Researcher: How can a binder cover exposed leucines and prolines when acidic side chains, costly to strip of water, lie all around them? That is the problem at this site on a Streptomyces GNAT family N-acetyltransferase. The binder is a nanobody, numbered sequentially along its chain.

Target: MSNVSIVRADGADTEEVTSVLATGFHDDPVSCWIFPDEADRARLHPDFFRPFVELALAEGSVWTTADRAAVALWLPVDVTAHDEGPDLRTLYEPILGAYHADRIGAFDVRSTANHPTHTDHQYLPFVAVLPDRVGEGLGTALLTDRLDELDRQGVPSFLEASNERSAKLYARLGYAHLDVTTDLPGGPSLYPMWRDPAR

Starting nanobody: QVQLQESGGGLVQPGGSLRLSCAASGRTSSFYFASWFRQAPGKEREFVAVAFRYEAKTFYADSVQGRFTVSRDDAKNTVYLQMNSLKPEDTAVYYCAIFAFSGRGFFRWYWGQGTQVTVSS

Backbone model:
Amino acid sequence: MSNVSIVRADGADTEEVTSVLATGFHDDPVSCWIFPDEADRARLHPDFFRPFVELALAEGSVWTTADRAAVALWLPVDVTAHDEGPDLRTLYEPILGAYHADRIGAFDVRSTANHPTHTDHQYLPFVAVLPDRVGEGLGTALLTDRLDELDRQGVPSFLEASNERSAKLYARLGYAHLDVTTDLPGGPSLYPMWRDPAR
Amino acid sequence: QVQLQESGGGLVQPGGSLRLSCAASGRTSSFYFASWFRQAPGKEREFVAVAFRYEAKTFYADSVQGRFTVSRDDAKNTVYLQMNSLKPEDTAVYYCAIFAFSGRGFFRWYWGQGTQVTVSS
């Protein structure tokens, strides 16, 4: 844990960090629901994550271990922004086809409905560790580094846990469940969780 | 806030070419997903092309594949749409768009005002 270097990714890292996300989420319940066919998931997963990586590089931050074994994407939320509704379906239809875009759109609408609007915060849409590096504490190190900084800034954060194991990790890091779940039709539930900065 | 302004539309004969431009001003940090959409009279707005900034990836609607090329000049915050072998079915208002995180937790397109392209003999 103490020998893991955490670095901020830039545009030169785009392909590598996209690959870490695609690989690390391969068996994630939400990914399996969006891409139920394993071969389609393996082929299309990089194209699913690439827009988020590009957006985070441009408008937020992307953090990784120096050996590129774990990645986290962060996006700033400004609650004073005008609310015009979600639109991920229209991004993904030309990239992934209508079937997958429809599922992404259904997720988008439901996730958006449960996204907190009471104060500015940091949103963590994705954090992943390469499968052969799971259990080495890389995800914890990556998140702790960023959460320590958010604590210094007095900034809360929000995420949606896609399974119970990750929800328990986030709880140990100071995230609390909200009183809602995001339920995908014929699919898994996600658990919105909120973290106030430490004093 | 980003503002998008399209130009380069006009009247052209079938088989002709046009080059559309979209200039961004204001908060241009979001100009990484520069895209083109179009809307014909009585139809819904439809996707045409998108260019990613950090990876040399482009995607096109099937109806324009091989005929249209999207490109970017990041120094000028400008995206282009080269339209070749134009057909009457390409007649539409063409919109430049950027895809961004809204700040309220949404991901959505933000639109320019559009430029008319008319393909007619």

Modeller: Every structure and binding effect here is computed, and none is measured. Each trial makes swaps in the template, the best binder so far.

Researcher: The first trial is F33W, F99Y, F101Y and R108T. F33 touches target P51, E54 and L55; F99 and F101 cover target leucines; R108 pairs with target E84. Should I expect binding to hold or change?

Modeller: Change, for the worse, by prediction. W33 and Y99 leave target L55, Y101 leaves target V77 and Y123, and the salt bridge disappears. Poorer nonpolar packing may outweigh the new hydrogen bonds.

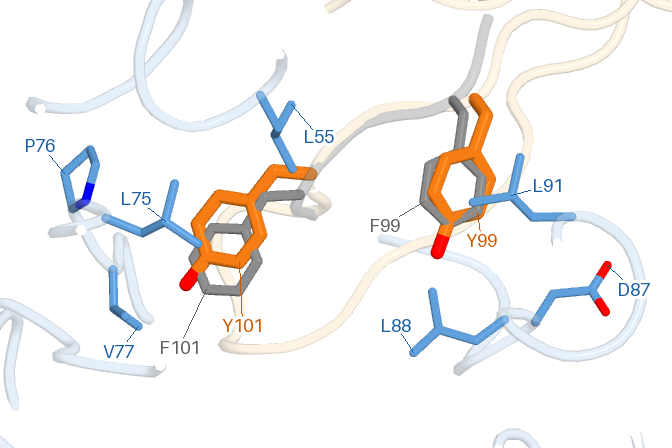
Binder swaps F101Y and F99Y near target L55, L75 and L88, with old side chains gray, new ones orange and target residues blue. Throughout, dashed lines are the polar contacts of just the one model drawn; the text goes by what most predictions agree on, which may be fewer bonds.

Researcher: Take F59K, R104L, G105S and F106L. F59 rests on target I95, R104 on target A81 and D83, and F106 around target P86; G105 hardly makes contact. True or false: these weaken binding.

Modeller: True, predicted binding is far weaker. No reliable pose emerges, so no single swap can be blamed.

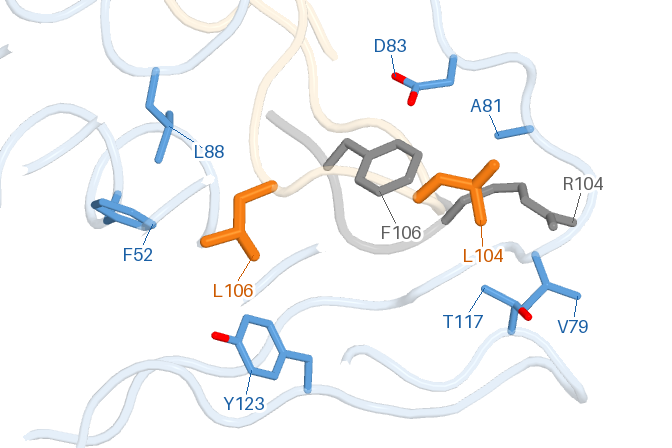
Binder swaps R104L and F106L near target A81, D83 and L88.

Researcher: Rate S30G, F52W, G103A and G105F as positive, negative or null for affinity. Binder F52 contacts target P51, E54 and I95, G103 hydrogen-bonds to target D78's backbone, and S30 and G105 only graze the surface.

Modeller: Strongly negative, most likely, with no trustworthy complex. Added bulk or lost glycine flexibility could be responsible.

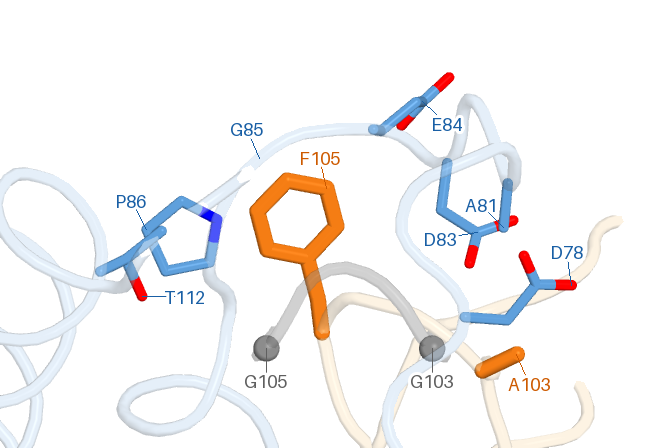
Binder swaps G103A and G105F near target D78, D83 and P86.

Researcher: What's the likely effect of F33Y, Y54L, F59Y and G105Q? Besides the positions already described, Y54 lies against target G11, T14, E54 and L57.

Modeller: Likely a large loss in binding. The binder's placement becomes uncertain, leaving no contacts to explain why.

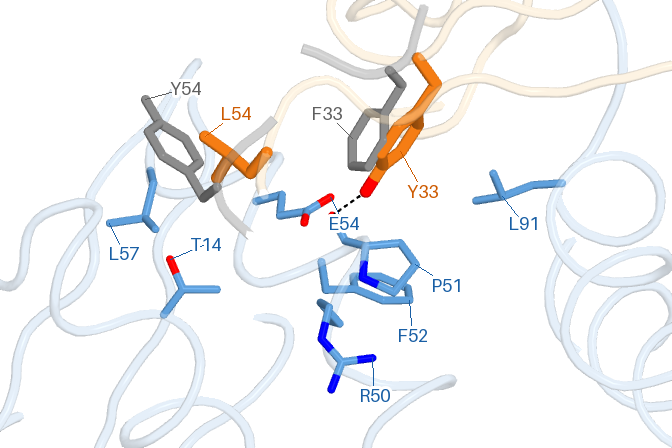
Binder swaps F33Y and Y54L near target T14, P51 and E54.

Researcher: R53 hydrogen-bonds to target E54 through its backbone. Should I expect R53L to leave binding intact?

Modeller: No, predicted binding falls sharply, and no convincing pose remains. Leucine has the same backbone, so that bond doesn't explain it. Arginine may support the shape of CDR2 or complement the acidic surface.

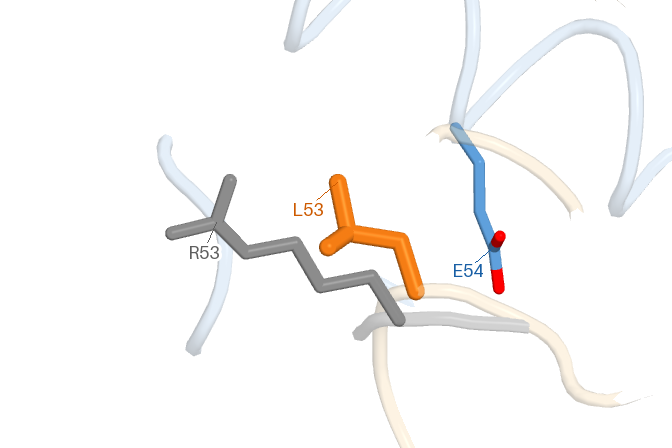
Binder swap R53L beside target E54.

Researcher: R104 lies on target A81 and D83, and G105 brushes target V77, T112 and H115. True or false: R104P with G105S weakens binding.

Modeller: False; predicted binding barely shifts. P104 reaches target V79 and T117, and S105 hydrogen-bonds to target D83, but G103 loses its backbone bond. These may cancel, and the template stays.

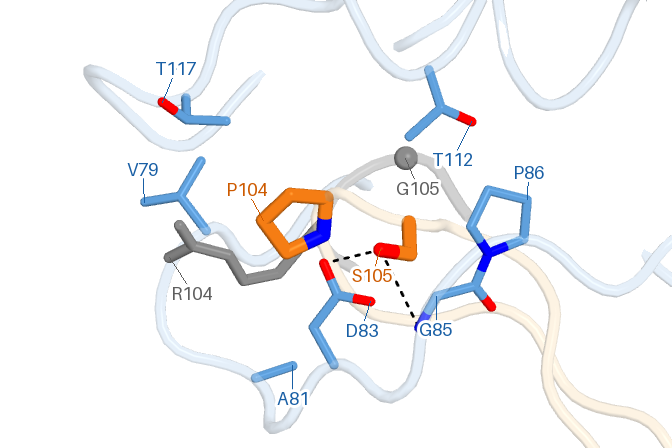
Binder swaps R104P and G105S near target V79, D83 and T117.

Researcher: Rate F59Y with F101S. F59 touches target I95, while F101 covers target L75, V77 and Y123.

Modeller: Strongly negative, most likely. Y59 keeps its contact and hydrogen-bonds to target D47, though K57 loses its salt bridge there. S101 scarcely reaches the target. Uncovering that hydrophobic patch is the probable cause, but neither swap is isolated.

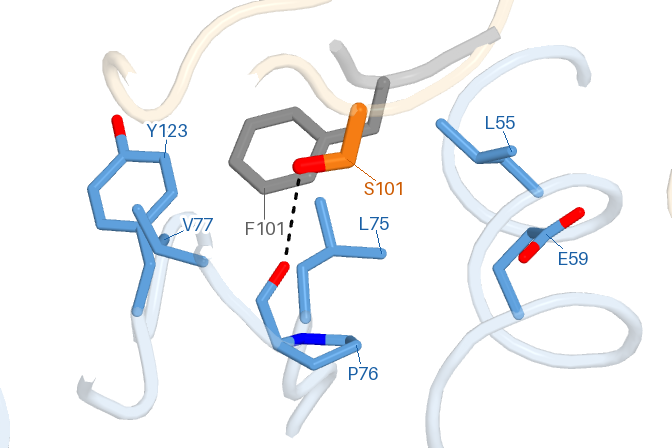
Binder swap F101S near target L75, V77 and Y123.

Researcher: What's the likely effect of S30N and F106A? S30 skims target E59; F106 spans target D83, G85, P86 and T112.

Modeller: Likely no real change, so neither is kept. A106 still touches target P86, and G105's backbone bonds to target T112. The ring seems dispensable despite its reach.

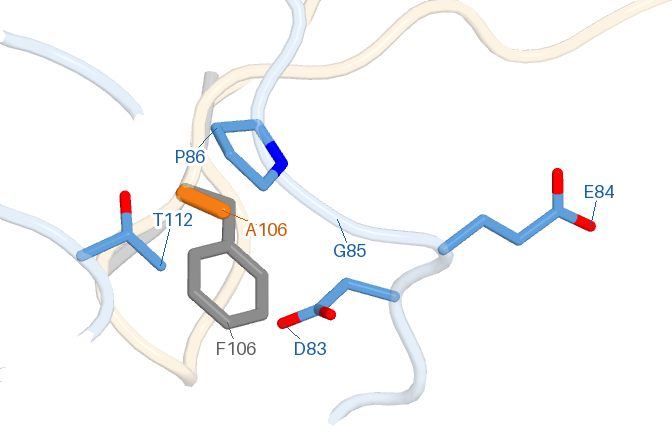
Binder swap F106A near target D83, P86 and T112.

Researcher: Consider S30R, Y32I, S102A and R108K. S30 and S102 graze target E59 and A81 respectively, Y32 touches target A58, and R108 pairs with target E84. Should I expect binding to change?

Modeller: Yes, for the better, by prediction, and this becomes the template. R30 forms a salt bridge with target E59, I32 adds target L55, and A102 and K108 meet target D83. The new charge pairing and hydrophobic contact may outweigh the lost bridge to target E84.

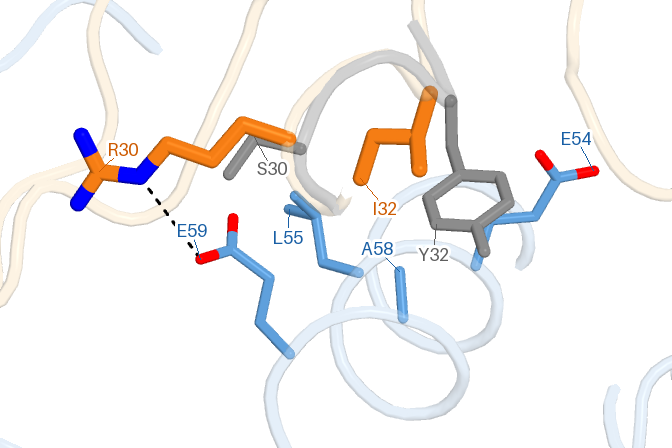
Binder swaps Y32I and S30R near target L55, A58 and E59.

Researcher: G105 still only brushes target V77, T112 and H115. True or false: G105S alone weakens binding.

Modeller: True, predicted binding is weaker. Serine hydrogen-bonds to target D83, but F33 loses target L55 and W109 loses packing on target T90. In this loop context, the polar gain may disturb packing elsewhere.

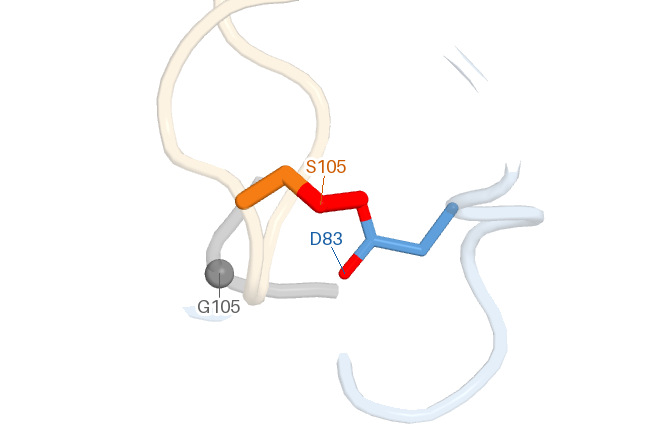
Binder swap G105S beside target D83, with the old binder laid onto the new pose.

Researcher: Rate R104P alone. R104 now contacts target V79 and A81.

Modeller: Null, most likely, so the template stands. Proline touches target V79, H115 and T117, apparently an even trade for an arginine that makes no salt bridge.

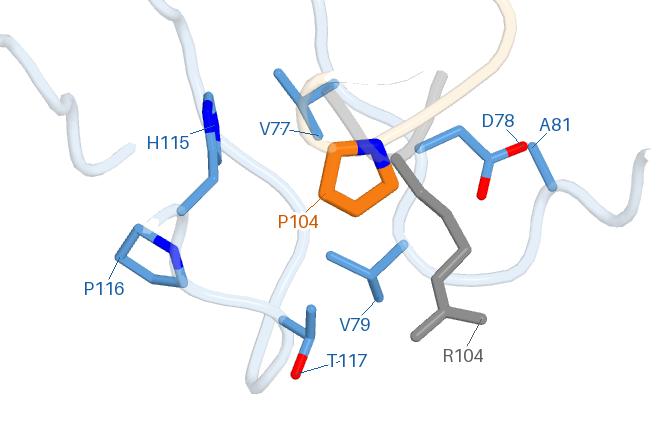
Binder swap R104P near target V79, H115 and T117.

Researcher: What's the likely effect of E55S, A100R, R104P and G105S? E55 pairs with target R50 but sits near target E15, and A100 grazes target L55 and E59. R104 and G105 are as before.

Modeller: Likely a gain in binding, and all four enter the template. S55 hydrogen-bonds to target E54, and R100 takes over target E59 from R30. Removing repulsion from target E15 plausibly helps, even though the bridges to target R50 and D47 go. The contribution of each swap is unresolved.

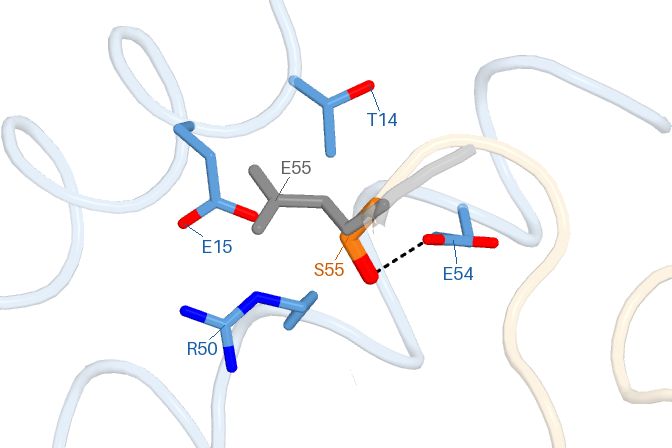
Binder swap E55S near target E15, R50 and E54.

Researcher: F33 now touches target P51, E54, L55 and L91. Should I expect F33I to leave binding intact, or change it?

Modeller: Change it, for the better, in the prediction, so it is carried forward. I33 keeps target P51 and L55, I32 regains target L55, and S55 hydrogen-bonds to target E15 and R50. A smaller hydrophobe may let its neighbours settle, consistent with the poorer trials containing W33 or Y33.

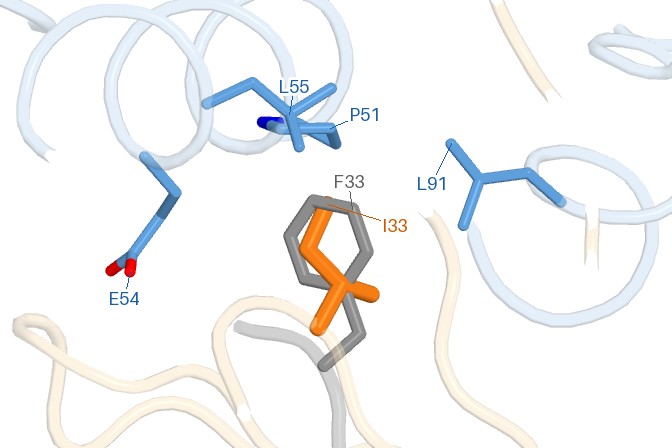
Binder swap F33I near target P51, E54 and L55.

Researcher: Binder F52 packs against target P51 and E54. True or false: F52V weakens binding.

Modeller: True, predicted binding is much weaker. Valine loses target P51, and S55 loses its bonds to target E15 and R50. The ring probably braces CDR2 against this helix. The earlier loss involving tryptophan hints that size alone is insufficient.

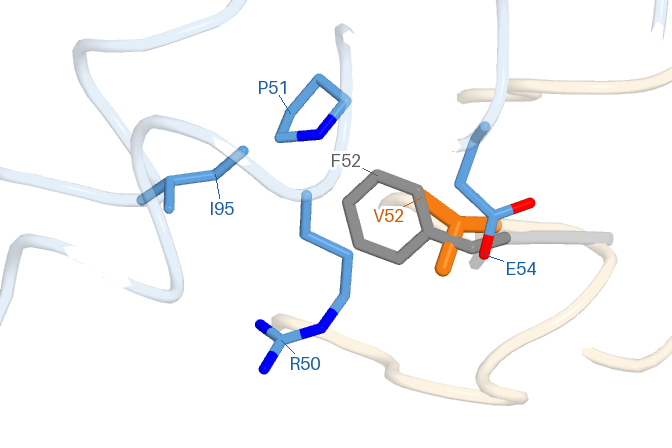
Binder swap F52V near target R50, P51 and E54.

Researcher: Rate F106G with W109F. F106 now barely reaches target T112; W109 hydrogen-bonds to target D87 and T90 and rests on target L91.

Modeller: Positive, most likely, and both are kept. F109 packs against target P86, T90 and L91 and bonds to target P86's backbone. Framework F37 and W111 join in, although F107 loses its backbone bond to target D87. The smaller side chains may allow a closer fit.

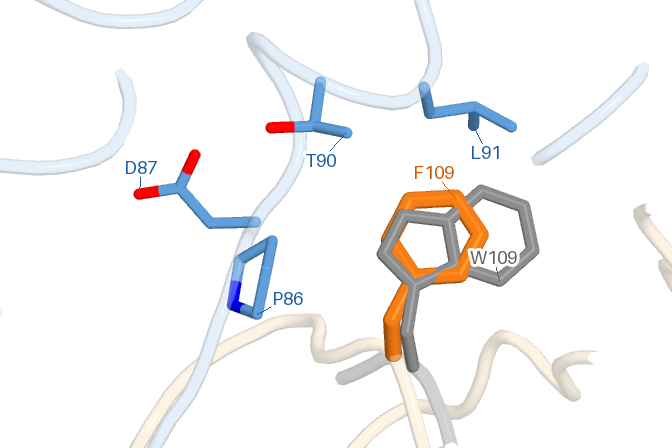
Binder swap W109F near target P86, T90 and L91.

Researcher: Which design is best overall?

Modeller: That last one, with a confidently modelled interface and far better predicted binding than the start.

Final nanobody: QVQLQESGGGLVQPGGSLRLSCAASGRTSRFIIASWFRQAPGKEREFVAVAFRYSAKTFYADSVQGRFTVSRDDAKNTVYLQMNSLKPEDTAVYYCAIFRFAGPSGFKFYWGQGTQVTVSS

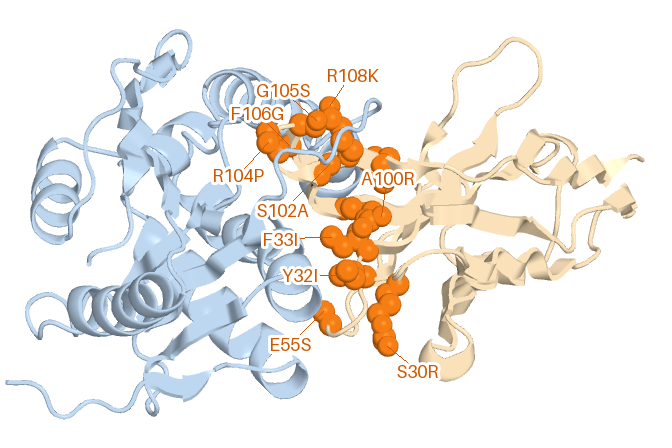
The final complex, target pale blue and binder pale orange, with side chains that differ from the start as orange spheres.

Researcher: What does this target want from a binder?

Modeller: The predictions favor a well-fitted hydrophobic core. Binder I32 and I33 cover target L55, while phenylalanines at 99, 101, 107 and 109 cover the surface around target L75, L88 and L91. In CDR2, they favor phenylalanine at 52 against target P51, with R53 and Y54 anchored to target E54. A small, neutral polar residue at 55 appears to suit the opposing charges of target E15 and R50. Positions 104 and 106 are more tolerant, accepting proline and small residues respectively.

The predictions disfavor valine at 52, leucine at 53 and, less certainly, large rings at 33 or serine at 101. They also caution against gaining a hydrogen bond at the expense of nonpolar packing.